Nanobody design against an archaeal NAD-dependent epimerase/dehydratase domain-containing protein

The target is an NAD-dependent epimerase/dehydratase domain-containing protein from a Euryarchaeota archaeon.

Target sequence: MPRIIHIDGVVDEFRIALVDRLQRAGADLARDIAEADVTVGLGEGASGDIVVVPSDSPHGAAKLIVRVHDLIVPSGGGEWGTGILSGWVEGVKRGDIEDRPNNAKARHWVHVRDVVDALAILTMAEGDQIAKGTIDVCGRRAWAEQDVIEEIGLLWQRYLNAIHHSHTPESLSDVPSPVRASDVTHSNRPDLGPLHNALINASGEGWHPLVPMRTALMELIALSGG

Starting nanobody, numbered sequentially along the chain: EVQLVESGGGLVQAGGSLRLFCAASGFAFSEYFMAWLRQAPGKRREWVALILLYGYTKYADSVKDRFTISRDNAKNTVSLQMNSLKPEDTAIYFCARIDSNFNTLWGQGTQVTVSS

Co-folded model of the target and the binder:
């Protein structure tokens, strides 16, 4: 029998991604909450069997609370918070980077695809595999703000070159690899242990986000205003 | 050997429709962004439509709501559905592959001519 899921919350790009992923996992969506095997509430103030909220946003009653930090939704995240990255992309495009990034703090950027993959596993779990309590979700790696802005700048210049100059790669080996920000003096990464353990219990594999930061930044650059 | 082969171009009357296809081979197709570009006579090559790995799409303002890009990762194809064609859409249309460094490779192109 397909697992029947009721999803409540604003219809935004995050919800669209989650719905698509659940359907690919074999779920059916209920129109009536009374027919659902699992209810999923999305966004600030939501309630349900599973509630997913941005960062430390308030939530209603839930059996499982999933707090998603530093989420990248390339087509626009609404309340889910791609705003700082989008702002940096626009600033680089204009040559107008007036605010200095705070390199004393890092973020743990995670792509929406990785998050909805994990959420689908947690939502489709049955019996003893059902997770409860509070789980934090973010990327494993720390990214200093200055390093991300520098990477955006490099990718933007390559984008401009691609659209203006050549149909062949000008320098496949000459472009520096993205700078990986590992020097974080004040990492505030949430404990990913509960997420890792819940995913092992539900699927046999832990939390292993797959989308590289460079790919996410390329998507932001490509999708932001032309 | 990486190959991008465009097809489906031709002559069409203004207001008409045309569907372009691009067959890709020689690379891990599902791991690349794909795009359509065009070059009108005497003009620079310009981007038309972009499709990313996870289905996100972006269109040039001049074609938005008239053109639709899609991809089939099982068949290694990209298509461009062009509706409500205008004479200014006349151009050679190129399929393009975009790698992780924004390096772009495109094929030989297919001619689209829109008569008034």
């Amino acid at each position: 029998m397909p697992r029947i899921i009721h999803i409540d919350g604003v219809v935004d790009e995050f919800r669209i991604a989650l719905v698509d992923r659940l359907q690919r996992a074999g779920a059916d969506l209920a129109r009536d909450i009374a027919e659902a095997d699992v209810t999923v509430g999305l966004g600030e103030g939501a309630s349900g069997d599973i509630v997913v909220v941005p960062s430390d946003s308030p939530h209603g009653a839930a059996k499982l609370i999933v707090r998603v930090h530093d989420l990248i939704v390339p087509s626009g995240g609404g309340e889910w918070g791609t705003g700082i990255l989008s702002g940096w992309v626009e600033g680089v495009k204009r040559g107008d980077i007036e605010d200095r990034p705070n390199n004393a703090k890092a973020r743990h950027w995670v792509h929406v695809r990785d998050v909805v993959d994990a959420l689908a596993i947690l939502t489709m779990a049955e019996g003893d595999q059902i997770a409860k309590g509070t789980i934090d979700v973010c990327g494993r790696r720390a990214w200093a703000e200055q390093d991300v802005i520098e990477e955006i700048g490099l990718l933007w210049q390559r984008y401009l070159n691609a659209i203006h100059h050549s149909h062949t790669p000008e320098s496949l080996s000459d472009v520096p690899s993205p700078v990986r920000a590992s020097d974080v003096t004040h990492s505030n990464r949430p404990d990913l242990g509960p997420l890792h353990n819940a995913l092992i219990n539900a699927s046999g594999e832990g939390w292993h986000p797959l989308v590289p930061m460079r790919t996410a930044l390329m998507e932001l650059i490509a999708l932001s205003g032309g | 050997e990486v190959q991008l082969v465009e097809s489906g171009g031709g002559l069409v009357q203004a207001g008409g429709s045309l569907r372009l296809f691009c067959a890709a081979s020689g690379f891990a197709f599902s791991e690349y962004f794909m795009a359509w570009l065009r070059q009108a006579p005497g003009k620079r090559r310009e981007w038309v439509a972009l499709i990313l790995l996870y289905g996100y799409t972006k269109y040039a303002d001049s074609v938005k709501d008239r053109f639709t890009i899609s991809r089939d990762n099982a068949k290694n194809t990209v298509s461009l559905q062009m509706n409500s064609l205008k004479p200014e859409d006349t151009a050679i249309y190129f399929c393009a592959r975009i790698d992780s460094n924004f390096n772009t490779l495109w094929g030989q192109g297919t001619q689209v001519t829109v008569s008034s």

Every structure and outcome here came from a computational model, and none was measured in an assay.

The first mutant carried S100D in CDR3, where the serine only grazed target L155, R214 and M218. Per the model, S100D probably boosted affinity greatly, and this mutant became the parent, the best design so far and the base for further mutations. The aspartate grazed the same residues, while binder Y54 lost contact with target H111. Attraction to the positively charged R214 may have helped, but no salt bridge appeared and the contacts did not explain so large a gain.

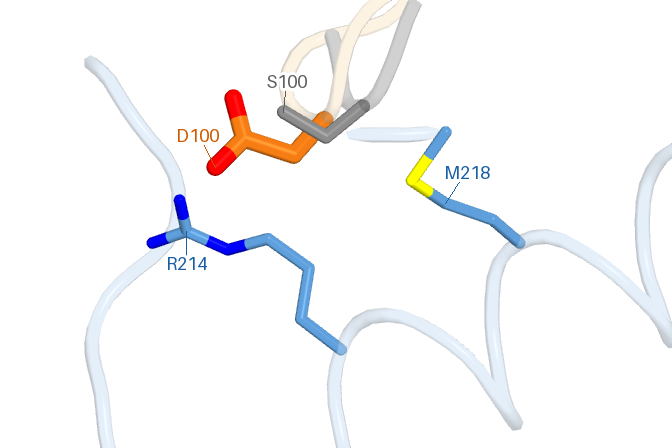
S100D near target R214 and M218, with the old side chain gray, the new one orange and target residues blue. Throughout, dashed lines are the polar contacts of just the one model drawn; the description keeps to bonds found in a majority of the models.

L50Y in CDR2 was paired with F102Y in CDR3. L50 had rested on target A222, and F102 lay against target L155, R158, Y159, M218 and I221. In predicted binding, the pair was a step backward from the parent. Y50 reached further, to target Y159 and I163, and Y102 added a hydrogen bond to the M218 backbone. Added contacts thus did not guarantee a gain, and this mutant could not show which tyrosine was costly.

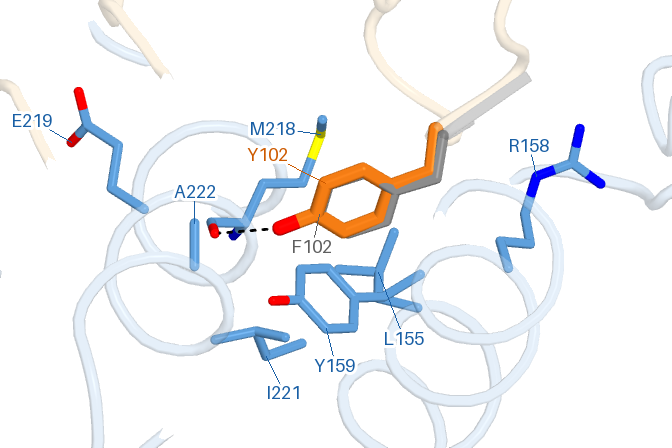
F102Y among target L155, R158, Y159, M218 and I221.

The next mutant combined L53N and N103E. L53, in CDR2, had brushed target T215, and N103, in CDR3, had hydrogen bonded to target R158. The computed effect on binding was a reduction. N53 lightly touched target T215 and E219, and E103 formed a salt bridge with R158. An exposed salt bridge often barely repays the cost of shedding water, though losing the leucine could equally have been responsible.

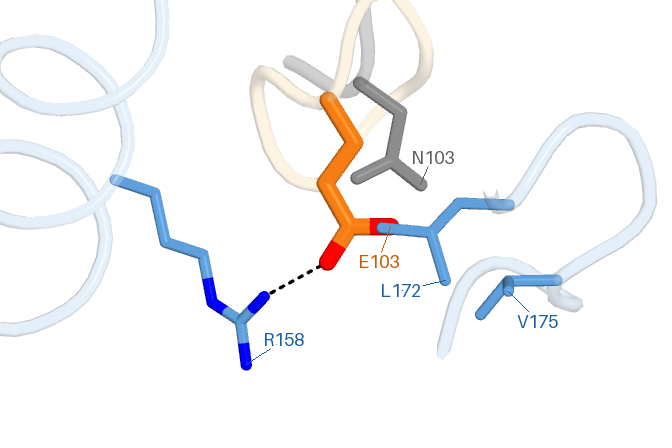
N103E beside target R158, L172 and V175.

Y54L and D99T came next. Y54, in CDR2, had leaned on target R113 and V211, while D99, in CDR3, skimmed target M218. Against the parent, this mutant was predicted to be equivalent, and it was not kept. L54 held R113 but not V211, and T99 remained marginal. Elsewhere, binder D100 settled against target R214 and binder N103 lost its bond to target R158. Position 54 apparently did not require an aromatic ring.

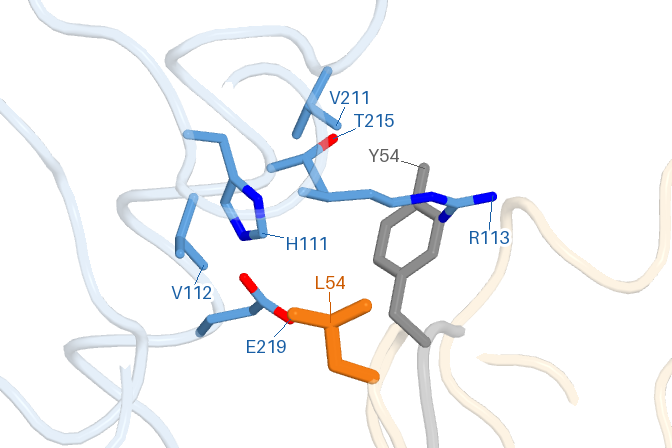
Y54L near target H111, R113 and V211.

Y56G and K58Y changed CDR2 together. Y56 had lain against target P74 and L223, and K58 both touched L223 and hydrogen bonded to its backbone. Modelled binding was far weaker than the parent's. The model could not place this mutant reliably, so there were no new contacts to read. Removing the ring, adding glycine's flexibility or replacing the lysine could each have undermined this edge of the interface.

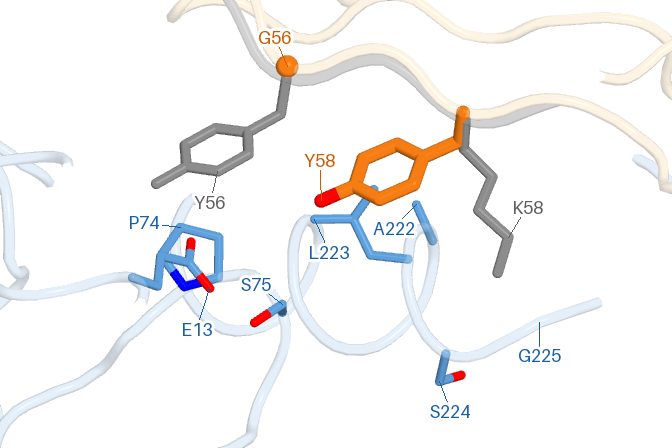
Y56G and K58Y overlaid on the parent's pose, near target P74, L223 and S224.

Y54G and Y56F altered the tyrosines that met target R113 and V211, and target P74 and L223, respectively. According to the model, they probably lowered affinity sharply. No dependable binding mode emerged. Since phenylalanine preserves the ring, the glycine was the more obvious suspect, but the hydroxyl of Y56 may also have mattered.

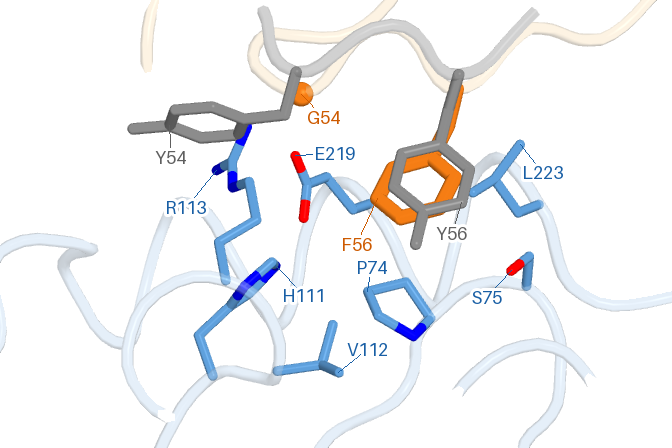
Y54G and Y56F near target P74, R113, E219 and L223.

F102Y was then made alone, on the ring that sat among target L155, R158, Y159, M218 and I221. In terms of predicted binding, it fell behind the parent. The tyrosine bonded to the M218 backbone but lost I221. In this background, the bond perhaps failed to repay burying a hydroxyl in a largely nonpolar site, which could also account for the earlier result with L50Y.

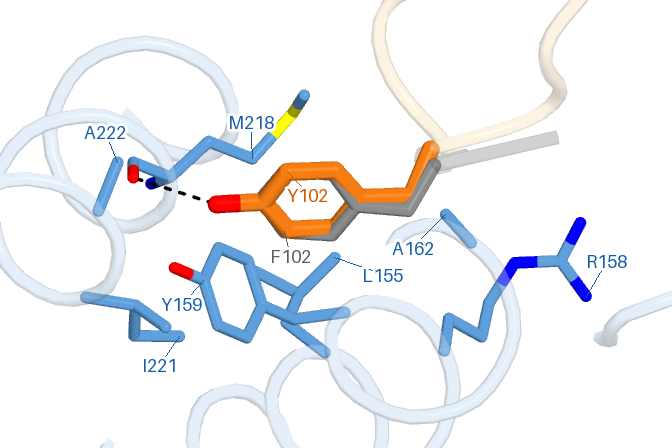
F102Y with target L155, R158, Y159, M218 and I221.

T57V in CDR2 accompanied D100Y. T57 had only brushed target L223, and D100 had light contact with target L155, R214 and M218. The predicted effect on binding was neutral, and the parent stood. V57 stayed peripheral, Y100 lay against R214, and binder Y54 regained target H111. A negative charge at position 100 therefore seemed dispensable, possibly because an aromatic ring can also pair favorably with arginine.

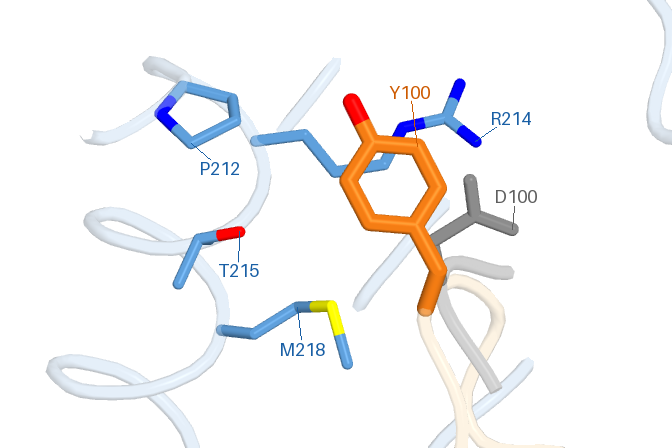
D100Y near target R214, T215 and M218.

T104L replaced a CDR3 threonine that scarcely reached target A162. Its computed binding was equivalent to the parent's, so it was set aside. The leucine made fuller contact with A162, and binder W106 picked up target H167. A nonpolar side chain suited the alanine, but the added surface was perhaps too small to matter here.

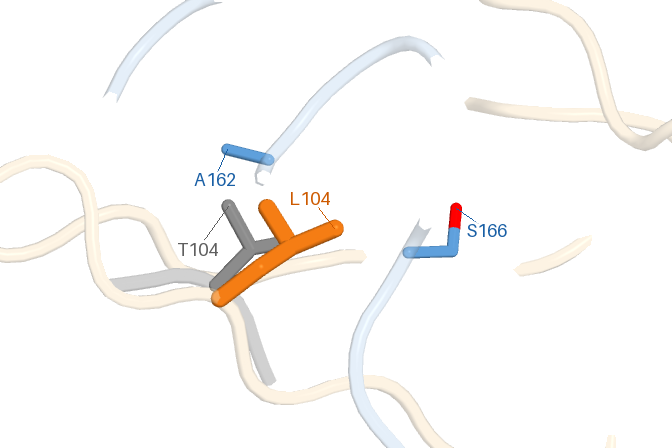
T104L beside target A162 and S166.

D99V and D100N removed neighboring charges from CDR3. Both aspartates had grazed target M218, and D100 also lay close to target L155 and R214. This mutant's predicted binding was far weaker than the parent's, and its position on the target was uncertain. Such light contacts did not explain the drop. Each aspartate had been replaced separately in mutants that held level, so the cause may have been the joint loss of charge or a change in loop shape.

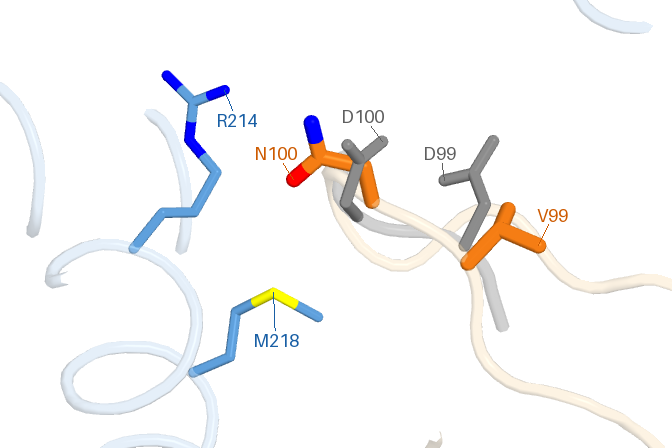
D99V and D100N near target R214 and M218.

L50Y was next made alone, at the leucine resting on target A222. Per the model, it probably did not alter affinity, and it was not retained. Y50 kept that contact and hydrogen bonded to the A222 backbone, while binder N103 lost its bond to target R158. The gain and loss may have cancelled.

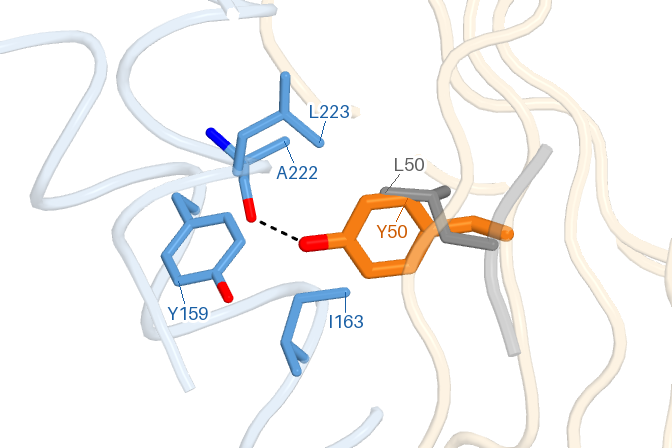
L50Y near target Y159, I163, A222 and L223.

F33W in CDR1 was combined with F102Y. F33 had covered target M218 and E219, and F102 occupied its site among target L155, R158, Y159, M218 and I221. In predicted binding, the pair was an improvement, and it became the parent. W33 extended to target A222, Y102 again traded I221 for a bond to the M218 backbone, and binder N101 gained a hydrogen bond to R158. Because F102Y alone had been unfavorable, the tryptophan evidently made the difference, probably by covering more of the helix. Whether it needed the tyrosine was not tested.

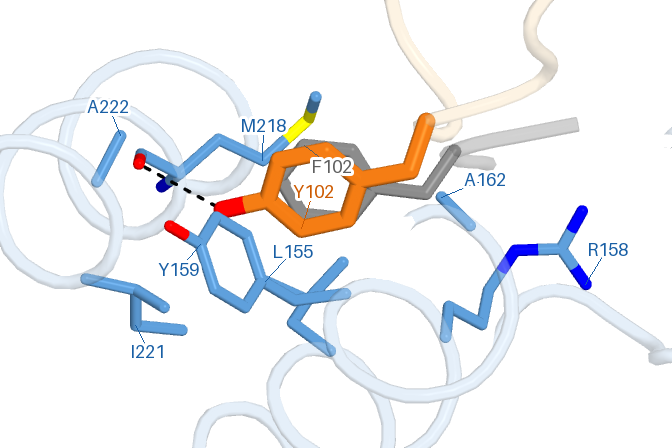
F102Y among target L155, R158, Y159, M218 and A222.

Y102F and N103F followed. Y102 had held the bond to the target M218 backbone, while N103 bonded to target R158 and touched target L172. The modelled effect on binding was a reduction. Both phenylalanines kept the packing but lost those hydrogen bonds, and binder N101 lost its backbone bond to R158. Weaker polar anchoring of CDR3 was a plausible cause, though the two mutations could not be separated.

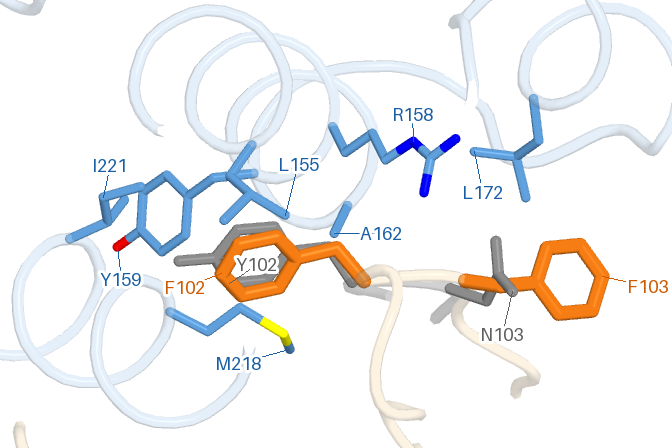
Y102F and N103F near target R158, Y159, L172 and M218.

Y102V was paired with T104N. Y102 had filled the space between target L155, R158, Y159 and M218, whereas T104 skimmed target A162 and H167. Against the parent, predicted binding was far weaker. The model found no convincing placement. Valine was probably too short to fill the ring's site, although the asparagine may have contributed.

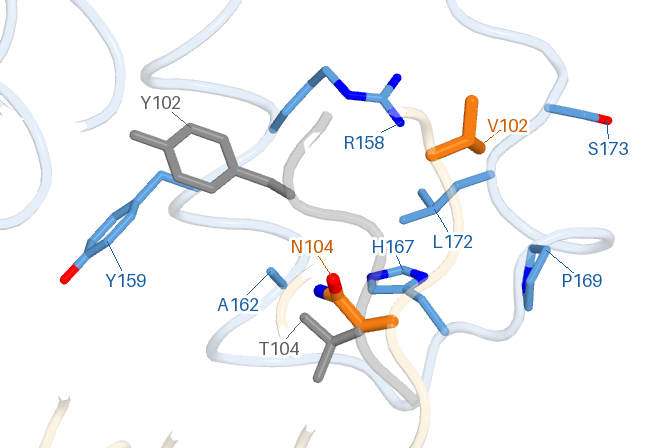
Y102V and T104N overlaid on the parent's pose, near target R158, Y159, A162 and H167.

L50Y and T104L were then made together. In this parent, both old residues only grazed the target, L50 at A222 and T104 at A162 and H167. The mutant's computed binding was stronger, and it became the parent. Y50 hydrogen bonded to target Y159 and the A222 backbone and packed against both residues, L104 covered A162, and framework W47 met target H164. Each mutation had been neutral in the earlier parent, so the gain may have required their combination, the W33 and Y102 background, or both.

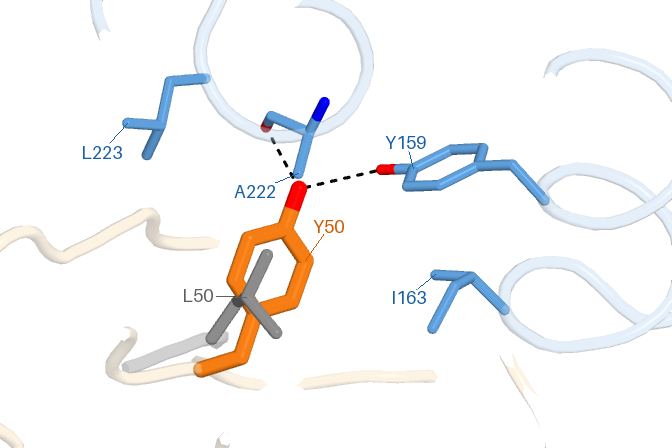
L50Y with target Y159, I163, A222 and L223.

D100L and Y102E both fell in CDR3. The D100 backbone had bonded to target R214, and Y102 sat among target L155, R158, Y159 and M218. The model indicated that they probably lowered affinity greatly, and it gave no trustworthy complex. Glutamate likely suited the mostly nonpolar ring site poorly despite nearby R158, but the leucine's share was unknown.

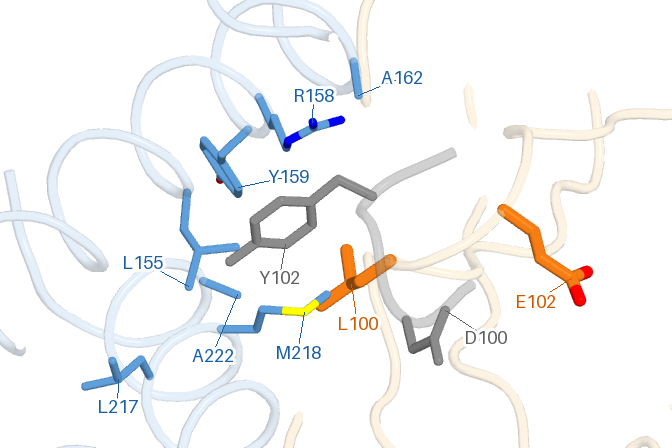
D100L and Y102E overlaid on the parent's pose, near target L155, R158, Y159 and M218.

Y50G and Y54T replaced CDR2 tyrosines. Y50 had bridged target Y159 and A222, and Y54 had rested on target R113. In predicted binding, this was a large step backward. G50 made no consistent contact, binder W47 lost target H164, and binder Y56 lost target E13. T54 found hydrogen bonds to target R113 and E219, which evidently did not compensate. The gap left at position 50 was the likelier cause, though it was not isolated.

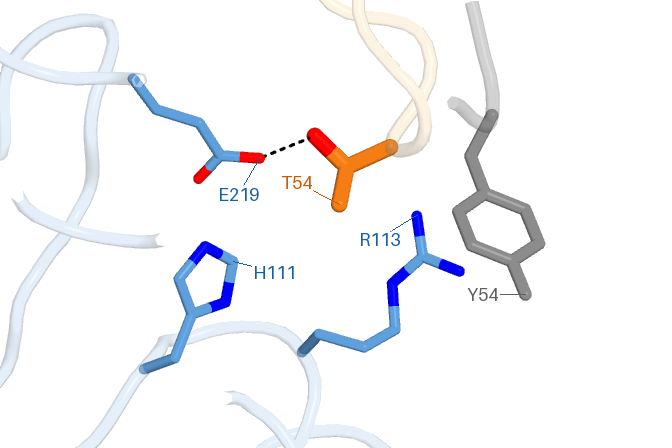
Y54T near target H111, R113 and E219, with the parent overlaid on the mutant's pose.

The best design overall carried F33W, L50Y, S100D, F102Y and T104L. It was predicted to bind far better than the start, with a confidently modelled interface.

Final sequence: EVQLVESGGGLVQAGGSLRLFCAASGFAFSEYWMAWLRQAPGKRREWVAYILLYGYTKYADSVKDRFTISRDNAKNTVSLQMNSLKPEDTAIYFCARIDDNYNLLWGQGTQVTVSS

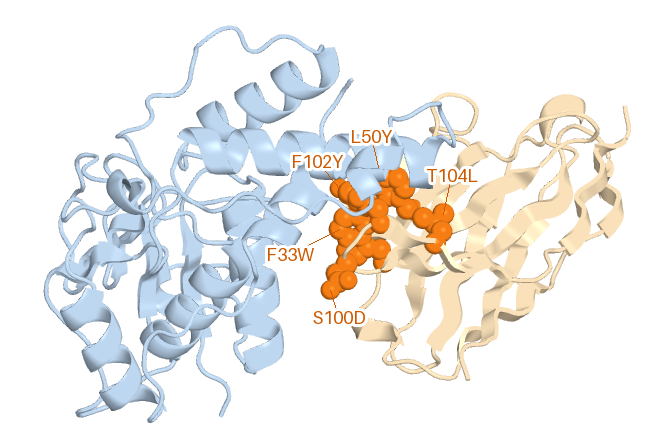
The final complex, with the target pale blue, the binder pale orange and side chains that differ from the start as orange spheres.

The predictions favored large aromatic side chains over the target helices bearing L155 to H164 and R214 to L223. Binder W33 covered M218, E219 and A222, Y50 bridged Y159 and A222, and position 102 held a ring among L155, R158, Y159 and M218. Tyrosine there featured in a gain only alongside W33, and the gain with Y50 came together with L104 on target A162. Aspartate at binder position 100, near target R214, gave the clearest single improvement, although tyrosine appeared to be tolerated.

Around that core, the favored designs kept binder N101 and N103 near target R158, a bulky residue at 54 against target R113, Y56 on target P74 and L223, and K58 bonding to the target backbone near S224. The predictions argued against glycine at binder positions 50, 54 or 56, a small or charged residue at 102, and replacing both D99 and D100 at once, though all of that evidence came from paired mutations. An added hydrogen bond or salt bridge was not in itself enough to improve predicted binding.